Designing a minibinder against a LysM-like domain protein

The target is a LysM-like peptidoglycan-binding domain-containing protein from Gammaproteobacteria, and the sequence used here may be just one domain of it.

Target sequence: HFSSVVDTPKVSPSETTQGNWQSYQVQTGKTLAQLFRDNNLPVNDVFAMAQVEGSDKPLSNLKAGQEVKIMLDAQGAVTALAIETPENTEVLFSRQNDGSYRREH

The binder is a 75-residue miniprotein that meets the target through its first two helices and the loop between them.

Starting binder sequence: SPPDDFIETILKMIIDVAEDDKELEEYMKNFIKKLSKKQRKVLKKILEEYEKEHPTEKVKEYAKIIKRLLKEADN

Here is the predicted structure of the unmutated complex.
């Protein structure tokens, strides 16, 4: 009934300590903007991503219990957002240098 | 797909998440400054339809503020 524990390779941090993903759960009746507000994340980044989310509207159609992963830099700024849709596809947004976003997939 | 359909989505998000007039003004100013003149006309039309569908005191107050901000952006 037991399986062996396998080694987990150690991930070395980069010099800038960037790339930390934080995981959040969508609560019943809550939008992505409300999730950002409730977690002290910049709400304007939600609006910036909404401009490029596309016609399938994955950010506007989040379901309760769905996981949202948000990448923060050392200053607490959002640099990326990833979600897995109920159809098991990944949606990924990356922040560009001018503060706008690009949908990667 | 229409290039402006995000306008209605973001308008609804801002109205929903803003807790007072100050936050509404901040979010809407930031959004409006990124819009073209054509897109601001689309936003005004969408706002007028939203008011008809949701005739609450909150929406009436917020719509007044948004219309003022749109007028200011056109100057």
């Amino acid at each position: 009934h037991f399986s062996s524990v396998v080694d987990t390779p150690k991930v070395s941090p980069s010099e800038t300590t960037q790339g930390n993903w934080q995981s959040y759960q969508v609560q019943t009746g809550k939008t992505l903007a409300q999730l950002f507000r409730d977690n002290n994340l910049p709400v304007n980044d939600v609006f910036a991503m909404a401009q490029v989310e596309g016609s399938d509207k994955p950010l506007s159609n989040l379901k309760a219990g769905q996981e949202v992963k948000i990448m923060l830099d050392a200053q607490g700024a959002v640099t990326a957002l990833a979600i897995e849709t109920p159809e098991n596809t990944e949606v990924l947004f990356s922040r560009q240098n001018d503060g706008s976003y690009r949908r990667e997939h | 797909s229409p290039p402006d359909d995000f306008i209605e989505t973001i308008l609804k998000m801002i109205i929903d998440v803003a807790e007072d007039d100050k936050e509404l003004e901040e979010y809407m100013k930031n959004f409006i400054k990124k819009l073209s003149k054509k897109q601001r006309k689309v936003l005004k039309k969408i706002l007028e339809e939203y008011e008809k569908e949701h005739p609450t005191e909150k929406v009436k107050e917020y719509a007044k503020i948004i219309k003022r901000l749109l007028k200011e952006a056109d100057n």

The site on the target is mostly helical, with nonpolar A33, V43, F47 and A50 among polar Q34, R37, N44, Q51 and E53. Loop residues T31, K57, S60 and D98 and strand residues G99 and S100 lie alongside. Every structure and binding outcome here is a computational prediction, not a measurement.

Each variant is made from the running best, initially the starting design, and compared with it. All swaps are in the binder.

Q: Binder T9, in helix 1, hydrogen-bonds to target K57. What does T to D at position 9 do?

A: The variant is predicted to bind worse and is dropped. D9 forms a salt bridge with K57, but an exposed charge pair may not repay the cost of shedding water, and target E53 is close enough that it may repel the carboxylate.

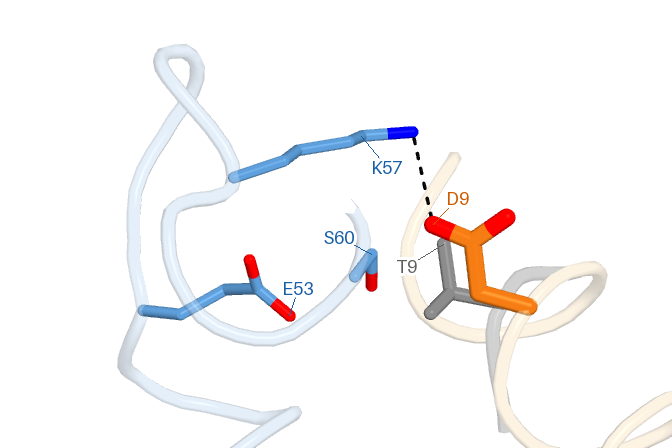
T to D at position 9 near target E53, K57 and S60, with the old side chain gray, the new one orange and target residues blue. Throughout, dashed lines are the polar contacts of just the one model drawn; the text counts only contacts that most of the models share.

Q: Binder F6, in helix 1, rests against target Q51. What follows from F to I at position 6?

A: Computed binding goes down sharply, so the swap is discarded. I6 still meets Q51, and binder V17 gains contact with target V43. The contacts do not explain the drop, though a short, branched side chain may fit poorly here.

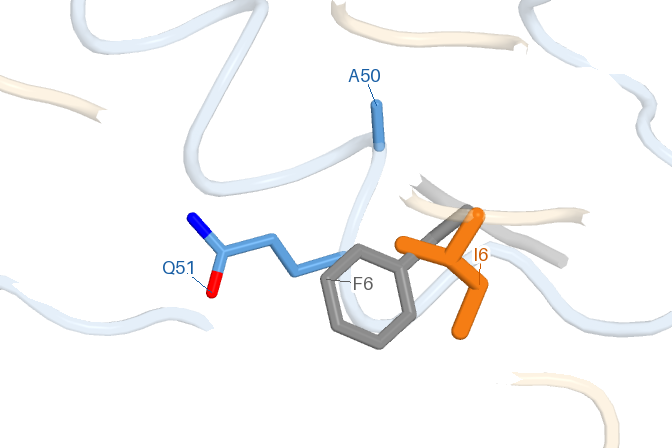
F to I at position 6, with target A50 and Q51.

Q: What about F to M at position 6, together with E to N at position 26 and K to R at position 34 in helix 2? Binder F6 lies on target Q51, while E26 only grazes target N44 and K34 only grazes Q51.

A: The modelled interface improves, and this becomes the running best. M6 stays on Q51, N26 hydrogen-bonds to N44 and R34 settles against Q51, although binder M13 leaves target A50. Paired amides and fuller packing could both help, but no single swap can be credited.

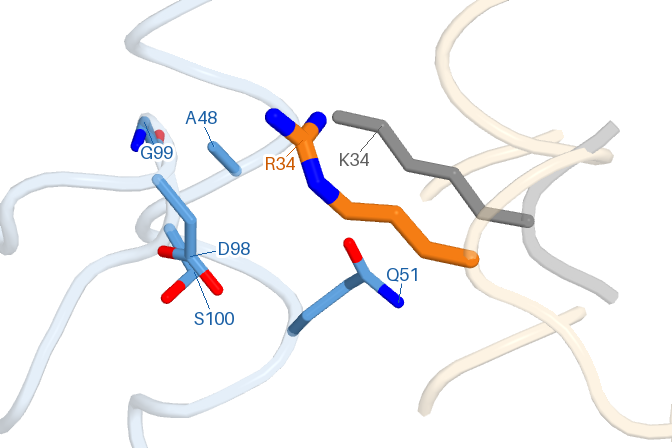
K to R at position 34, with target A48, Q51, D98, G99 and S100.

Q: Binder I14, in helix 1, packs against target F47, and N26 bonds to target N44. How do I to A at position 14 and N to E at position 26 fare?

A: The pair is predicted to bind far worse and is not kept. A14 and E26 keep those partners, and binder M13 gains target A33 and V46. However, binder I10 and R34 lose target Q51, and N30 loses N44. Alanine probably covers too little of the F47 ring, though the second swap may contribute.

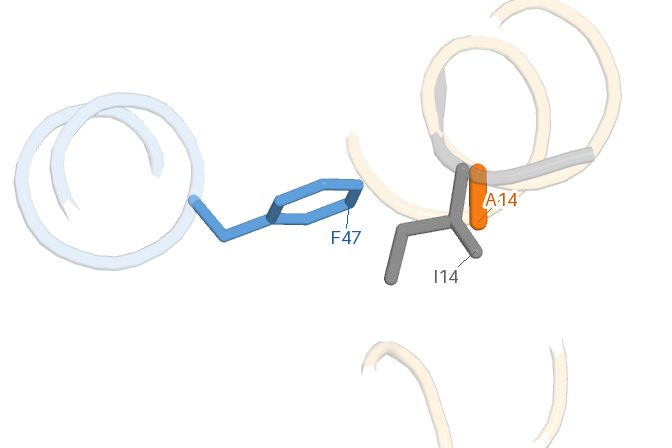
I to A at position 14, with target F47.

Q: The running best still has T9 bonded to target K57. What happens with T to N at position 9?

A: Computed binding goes up, and N9 is carried forward. It hydrogen-bonds to target E53 and S60 instead of K57. Binder M13 regains target A50, while Y27 loses contact with target N44. A neutral amide can both donate and accept hydrogen bonds, which likely suits this pair of partners better than aspartate does.

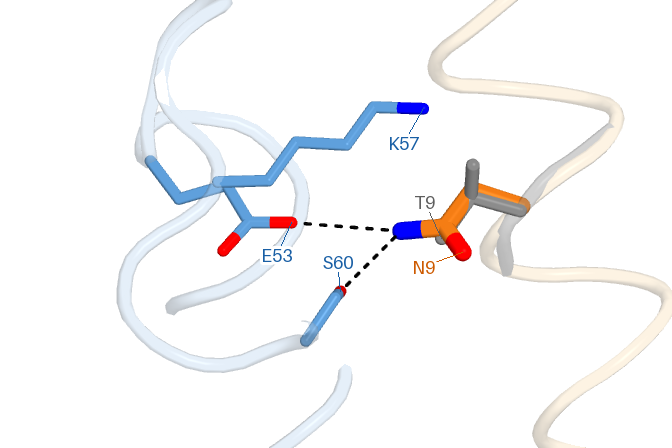
T to N at position 9, with target E53, K57 and S60.

Q: Binder I14 sits on target F47. Does I to L at position 14 matter?

A: The modelled interface deteriorates greatly, so I14 stays. L14 still touches F47, but binder N9 loses its bond to target E53, N26 loses its bond to N44, and M13 leaves A50. Leucine is the same size as isoleucine, so its different branching probably shifts how both helices sit.

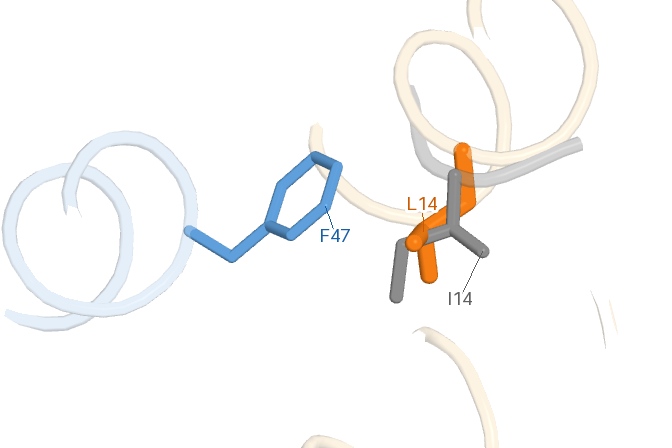
I to L at position 14, with target F47.

Q: In helix 2, binder N30 lies against target N44 and F31 against target Q51. What comes of N to V at position 30 with F to Y at position 31?

A: This variant is predicted to bind worse and is set aside. V30 still meets N44, but Y31 hardly reaches Q51, and binder N26 loses its bond to N44. Either a nonpolar group beside that bond or the added hydroxyl could be responsible.

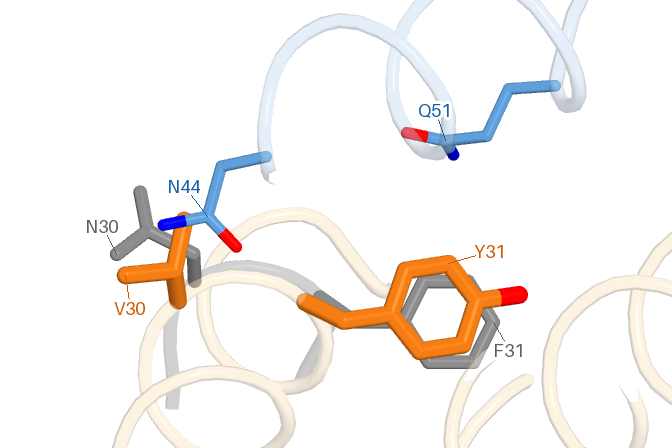
N to V at position 30 and F to Y at position 31, with target N44 and Q51.

Q: Binder N9 bonds to target E53 and S60. V17, in helix 1, touches target A33 and Q34 and makes a backbone hydrogen bond to R37, while K29, in helix 2, has no lasting partner. What do N to T at position 9, V to E at position 17 and K to R at position 29 do together?

A: Computed binding falls, and the running best is unchanged. T9 only brushes target K57, and R29 stays free. E17 bonds to target T31, lies against A33 and F47 and keeps the backbone bond. Binder Y27 gains target N44, but I10 loses F47 and R34 loses Q51. Giving up N9 is a likely cost, since that swap helped on its own.

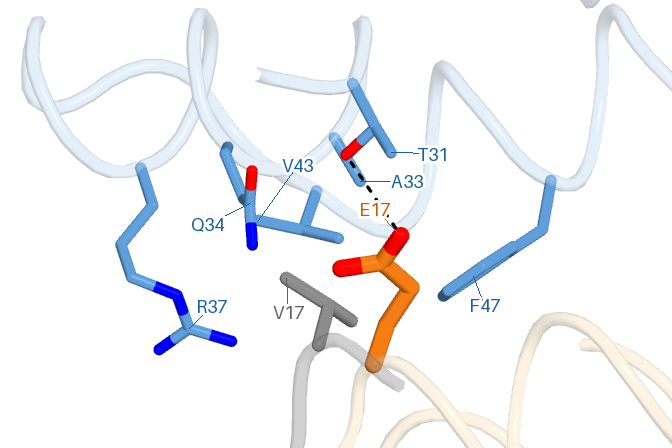
V to E at position 17, with target T31, A33, Q34, R37, V43 and F47.

Q: Binder M13, in helix 1, covers target F47 and A50. Y27, in helix 2, bonds to target R37 and covers V43 and F47, and loop residue L35 skims Q51. What about M to F at position 13, Y to R at position 27 and L to Q at position 35?

A: The variant is predicted to bind far worse and is dropped. It cannot be placed on the target with confidence, so its contacts are unknown. Plausibly, rigid F13 crowds the core, or R27 strips cover from F47 while bringing positive charge near R37.

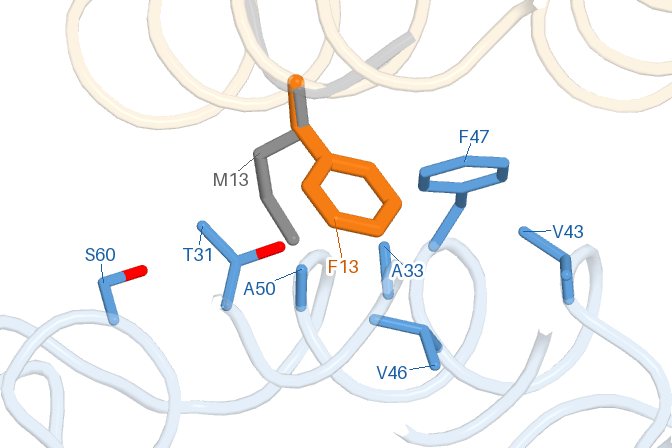
M to F at position 13, laid onto the earlier design's pose, with target residues including V46, F47 and A50.

Q: Binder N9 bonds to target E53 and S60, R34 rests on target Q51, and L35 skims it. How do N to Q at position 9, R to I at position 34 and L to A at position 35 fare?

A: The modelled interface deteriorates markedly, and none is kept. Q9 bonds to S60 and leans on target K57 but misses E53. I34 scarcely meets Q51, and A35 has no stable contact. Binder V17 gains target V43, but I10 loses F47 and Q51, and M13 loses A50. The longer amide may displace helix 1, though its effect is not isolated.

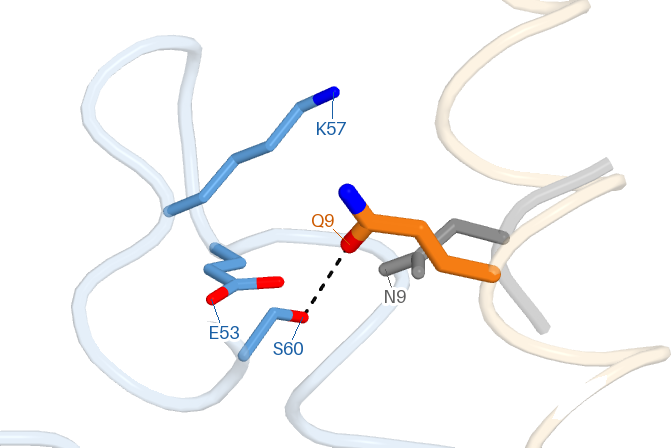
N to Q at position 9, with target E53, K57 and S60.

Q: Binder I14 still rests on target F47. What does I to V at position 14 do?

A: Computed binding goes down, so isoleucine remains. V14 touches F47, and binder Y27 gains target N44, but M13 loses A50. Valine keeps isoleucine's branching with one carbon less, which may explain why it costs less than leucine. Both shape and size appear to count here.

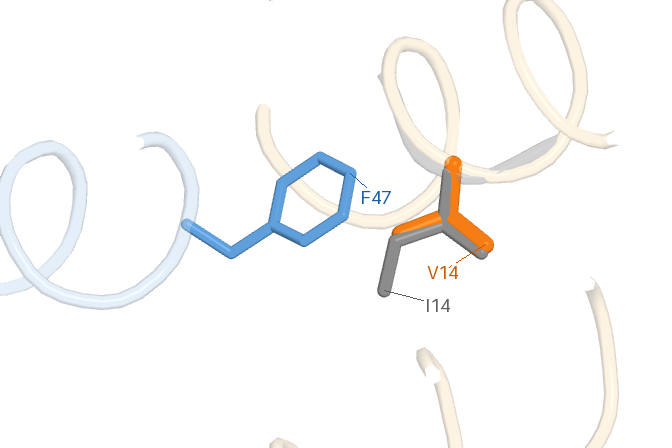
I to V at position 14, with target F47.

Q: In helix 1, binder D4 has no regular partner and D16 hydrogen-bonds to target Q34. What follows from D to E at position 4 and D to N at position 16?

A: Predicted binding is about the same, and the running best stands. Neither E4 nor N16 holds a target contact, while binder Y27 gains target N44. The lost bond to Q34 seems to be worth little, perhaps because water can replace it.

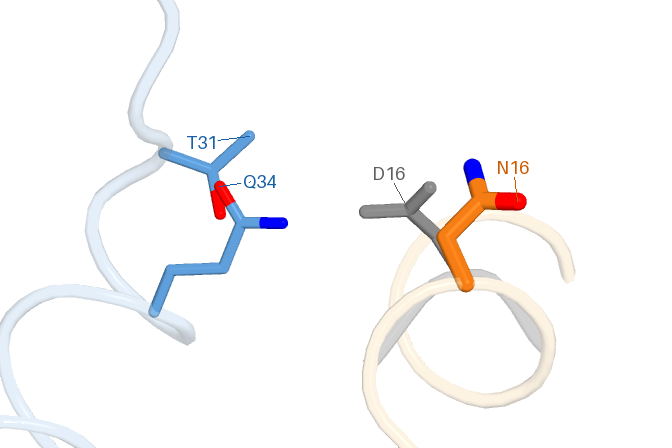
D to N at position 16, with target T31 and Q34.

Q: Binder A18, in the loop between the helices, lightly touches target R37. What happens with A to F at position 18?

A: The variant is predicted to bind much worse and is discarded. F18 reaches target F47, but binder I10 loses F47 and A50, and E19 no longer packs against R37. The new ring probably wedges into an already filled space, gaining its contact at the expense of others.

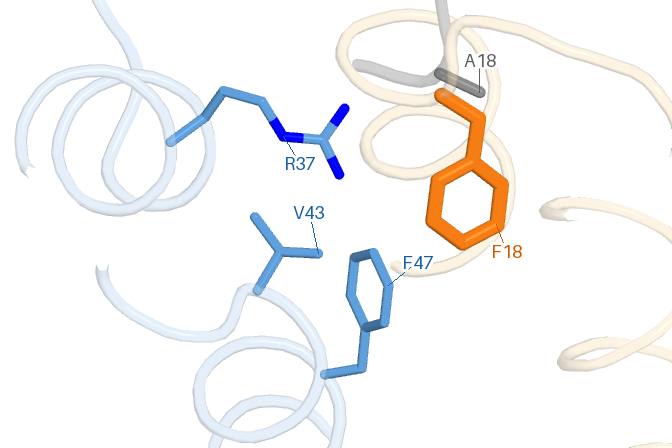
A to F at position 18, with target R37, V43 and F47.

Q: Binder V17 touches target A33 and Q34 and has a backbone bond to R37. Loop residue E19 lies along R37 in a salt bridge, and N30 meets target N44. What about V to Y at position 17, E to D at position 19 and N to M at position 30?

A: Computed binding drops steeply, and the swaps are left behind. Y17 spreads over target A33, R37, V43 and F47 and bonds to R37. D19 keeps only the salt bridge, and M30 meets N44. Binder Y27 gains N44 but loses its R37 bond, I10 loses F47, and N26 loses its N44 bond. The bulky tyrosine may compete with Y27, though the other swaps could share the blame.

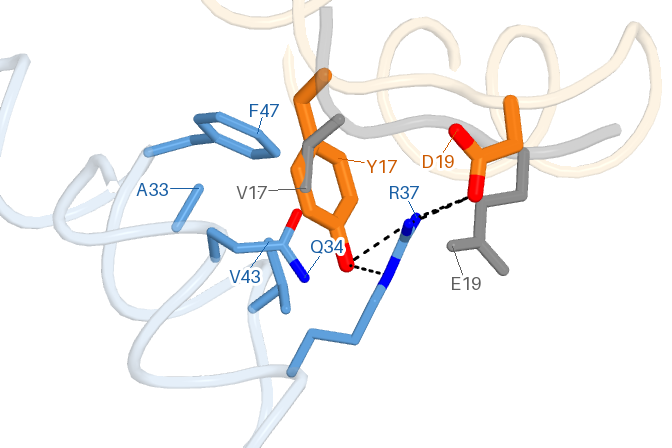
V to Y at position 17 and E to D at position 19, with target A33, Q34, R37, V43 and F47.

Q: Binder D5, in helix 1, grazes target K57, E19 pairs with target R37, and N26 bonds to target N44. What comes of D to Y at position 5, E to Y at position 19 and N to R at position 26?

A: The modelled interface deteriorates severely, so the running best holds. Y5 lies on K57 and bonds to the backbone of target S55. Y19 touches R37 without a salt bridge, R26 finds no steady partner, and binder R34 loses target Q51. The lost polar pairings likely outweigh anything Y5 adds.

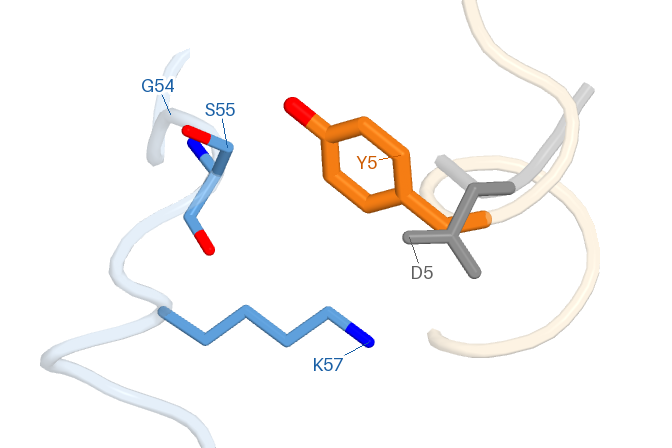
D to Y at position 5, with target G54, S55 and K57.

Q: Binder I10, in helix 1, packs against target F47, A50 and Q51. V17 touches target A33 and Q34, with a backbone bond to R37. What do I to V at position 10 and V to E at position 17 do?

A: The pair is predicted to bind better and becomes the running best. V10 keeps A50 and Q51, while E17 bonds to target T31, lies on A33 and F47 and retains the backbone bond. Binder Y27 gains target N44, and R34 moves from Q51 to rest on S100 and bond to the backbone of D98. Glutamate may suit this edge by offering a carbon stem for packing and a polar tip. Since E17 also appears in an earlier losing variant, the gain may depend on V10 or on keeping N9.

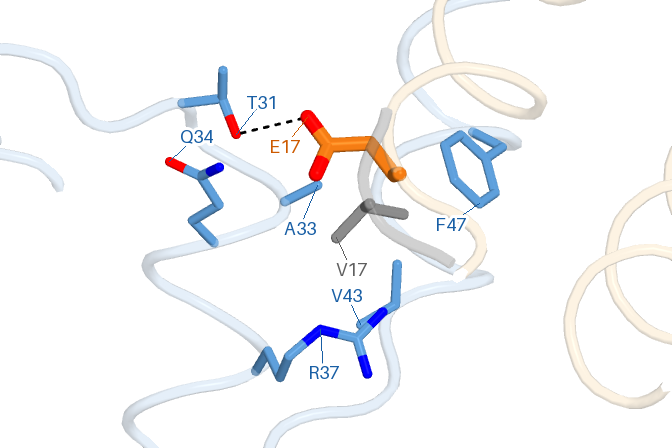
V to E at position 17, with target T31, A33, Q34, R37, V43 and F47.

Q: Binder N9 bonds to target E53 and S60, V10 sits on target A50 and Q51, and E23, in helix 2, forms a salt bridge with R37. How do N to Q at position 9, V to F at position 10 and E to Q at position 23 fare?

A: Computed binding goes far down, and the variant is dropped. No reliable bound arrangement emerges. F10 may be too large for the space over A50, Q9 may overreach, and neutral Q23 cannot form a salt bridge, but these causes cannot be separated.

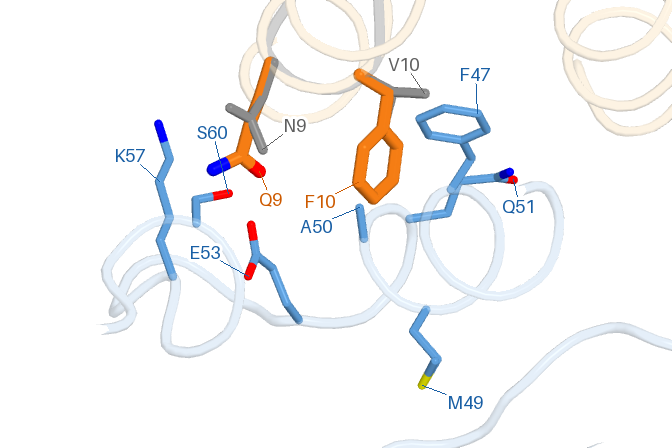
V to F at position 10 and N to Q at position 9, laid onto the earlier design's pose, with target residues including A50, Q51, E53 and S60.

Q: Binder R34 bonds to the backbone of target D98 and rests on S100. What does R to K at position 34 do?

A: Computed binding is essentially unchanged, and R34 stays. K34 only brushes target Q51, G99 and S100, which suggests that the arginine's contacts at this edge add little.

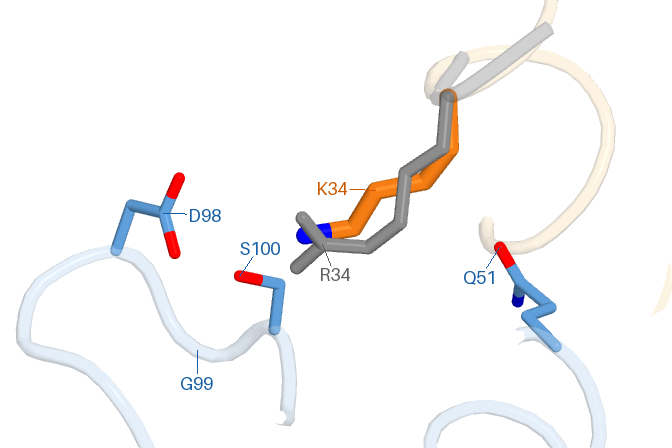
R to K at position 34, with target Q51, D98, G99 and S100.

The best design overall carries M6, N9, V10, E17, N26 and R34. It is predicted to bind far better than the start, and its interface is modelled with confidence.

Final binder sequence: SPPDDMIENVLKMIIDEAEDDKELENYMKNFIKRLSKKQRKVLKKILEEYEKEHPTEKVKEYAKIIKRLLKEADN

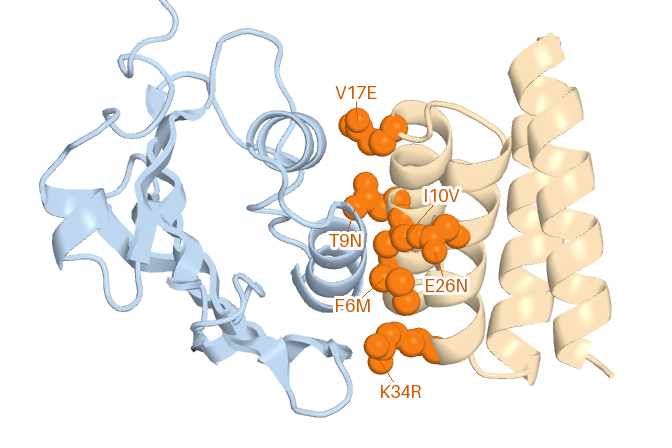
The whole final complex, with the target pale blue, the binder pale orange and side chains that differ from the start as orange spheres.

The predictions favor a closely fitted core over target F47 and A50, built from binder V10, M13, I14 and Y27. Position 14 prefers isoleucine to both leucine and valine. Target Q51 is covered by binder M6 and F31, and isoleucine is a poor choice at position 6.

Around that core, the predictions favor asparagine at binder position 9 for target E53 and S60. Supported less directly are glutamate at 17 for target T31, acidic side chains at 19 and 23 for R37, and asparagines at 26 and 30 for N44. Binder positions 4, 16 and 34 tolerate the conservative swaps tried.

They disfavor aspartate at binder position 9 and added bulk near the core, clearly for phenylalanine at 18 and, in combined swaps, for aromatic rings at 10, 13 and 17. A new contact is not enough if it unseats those already there.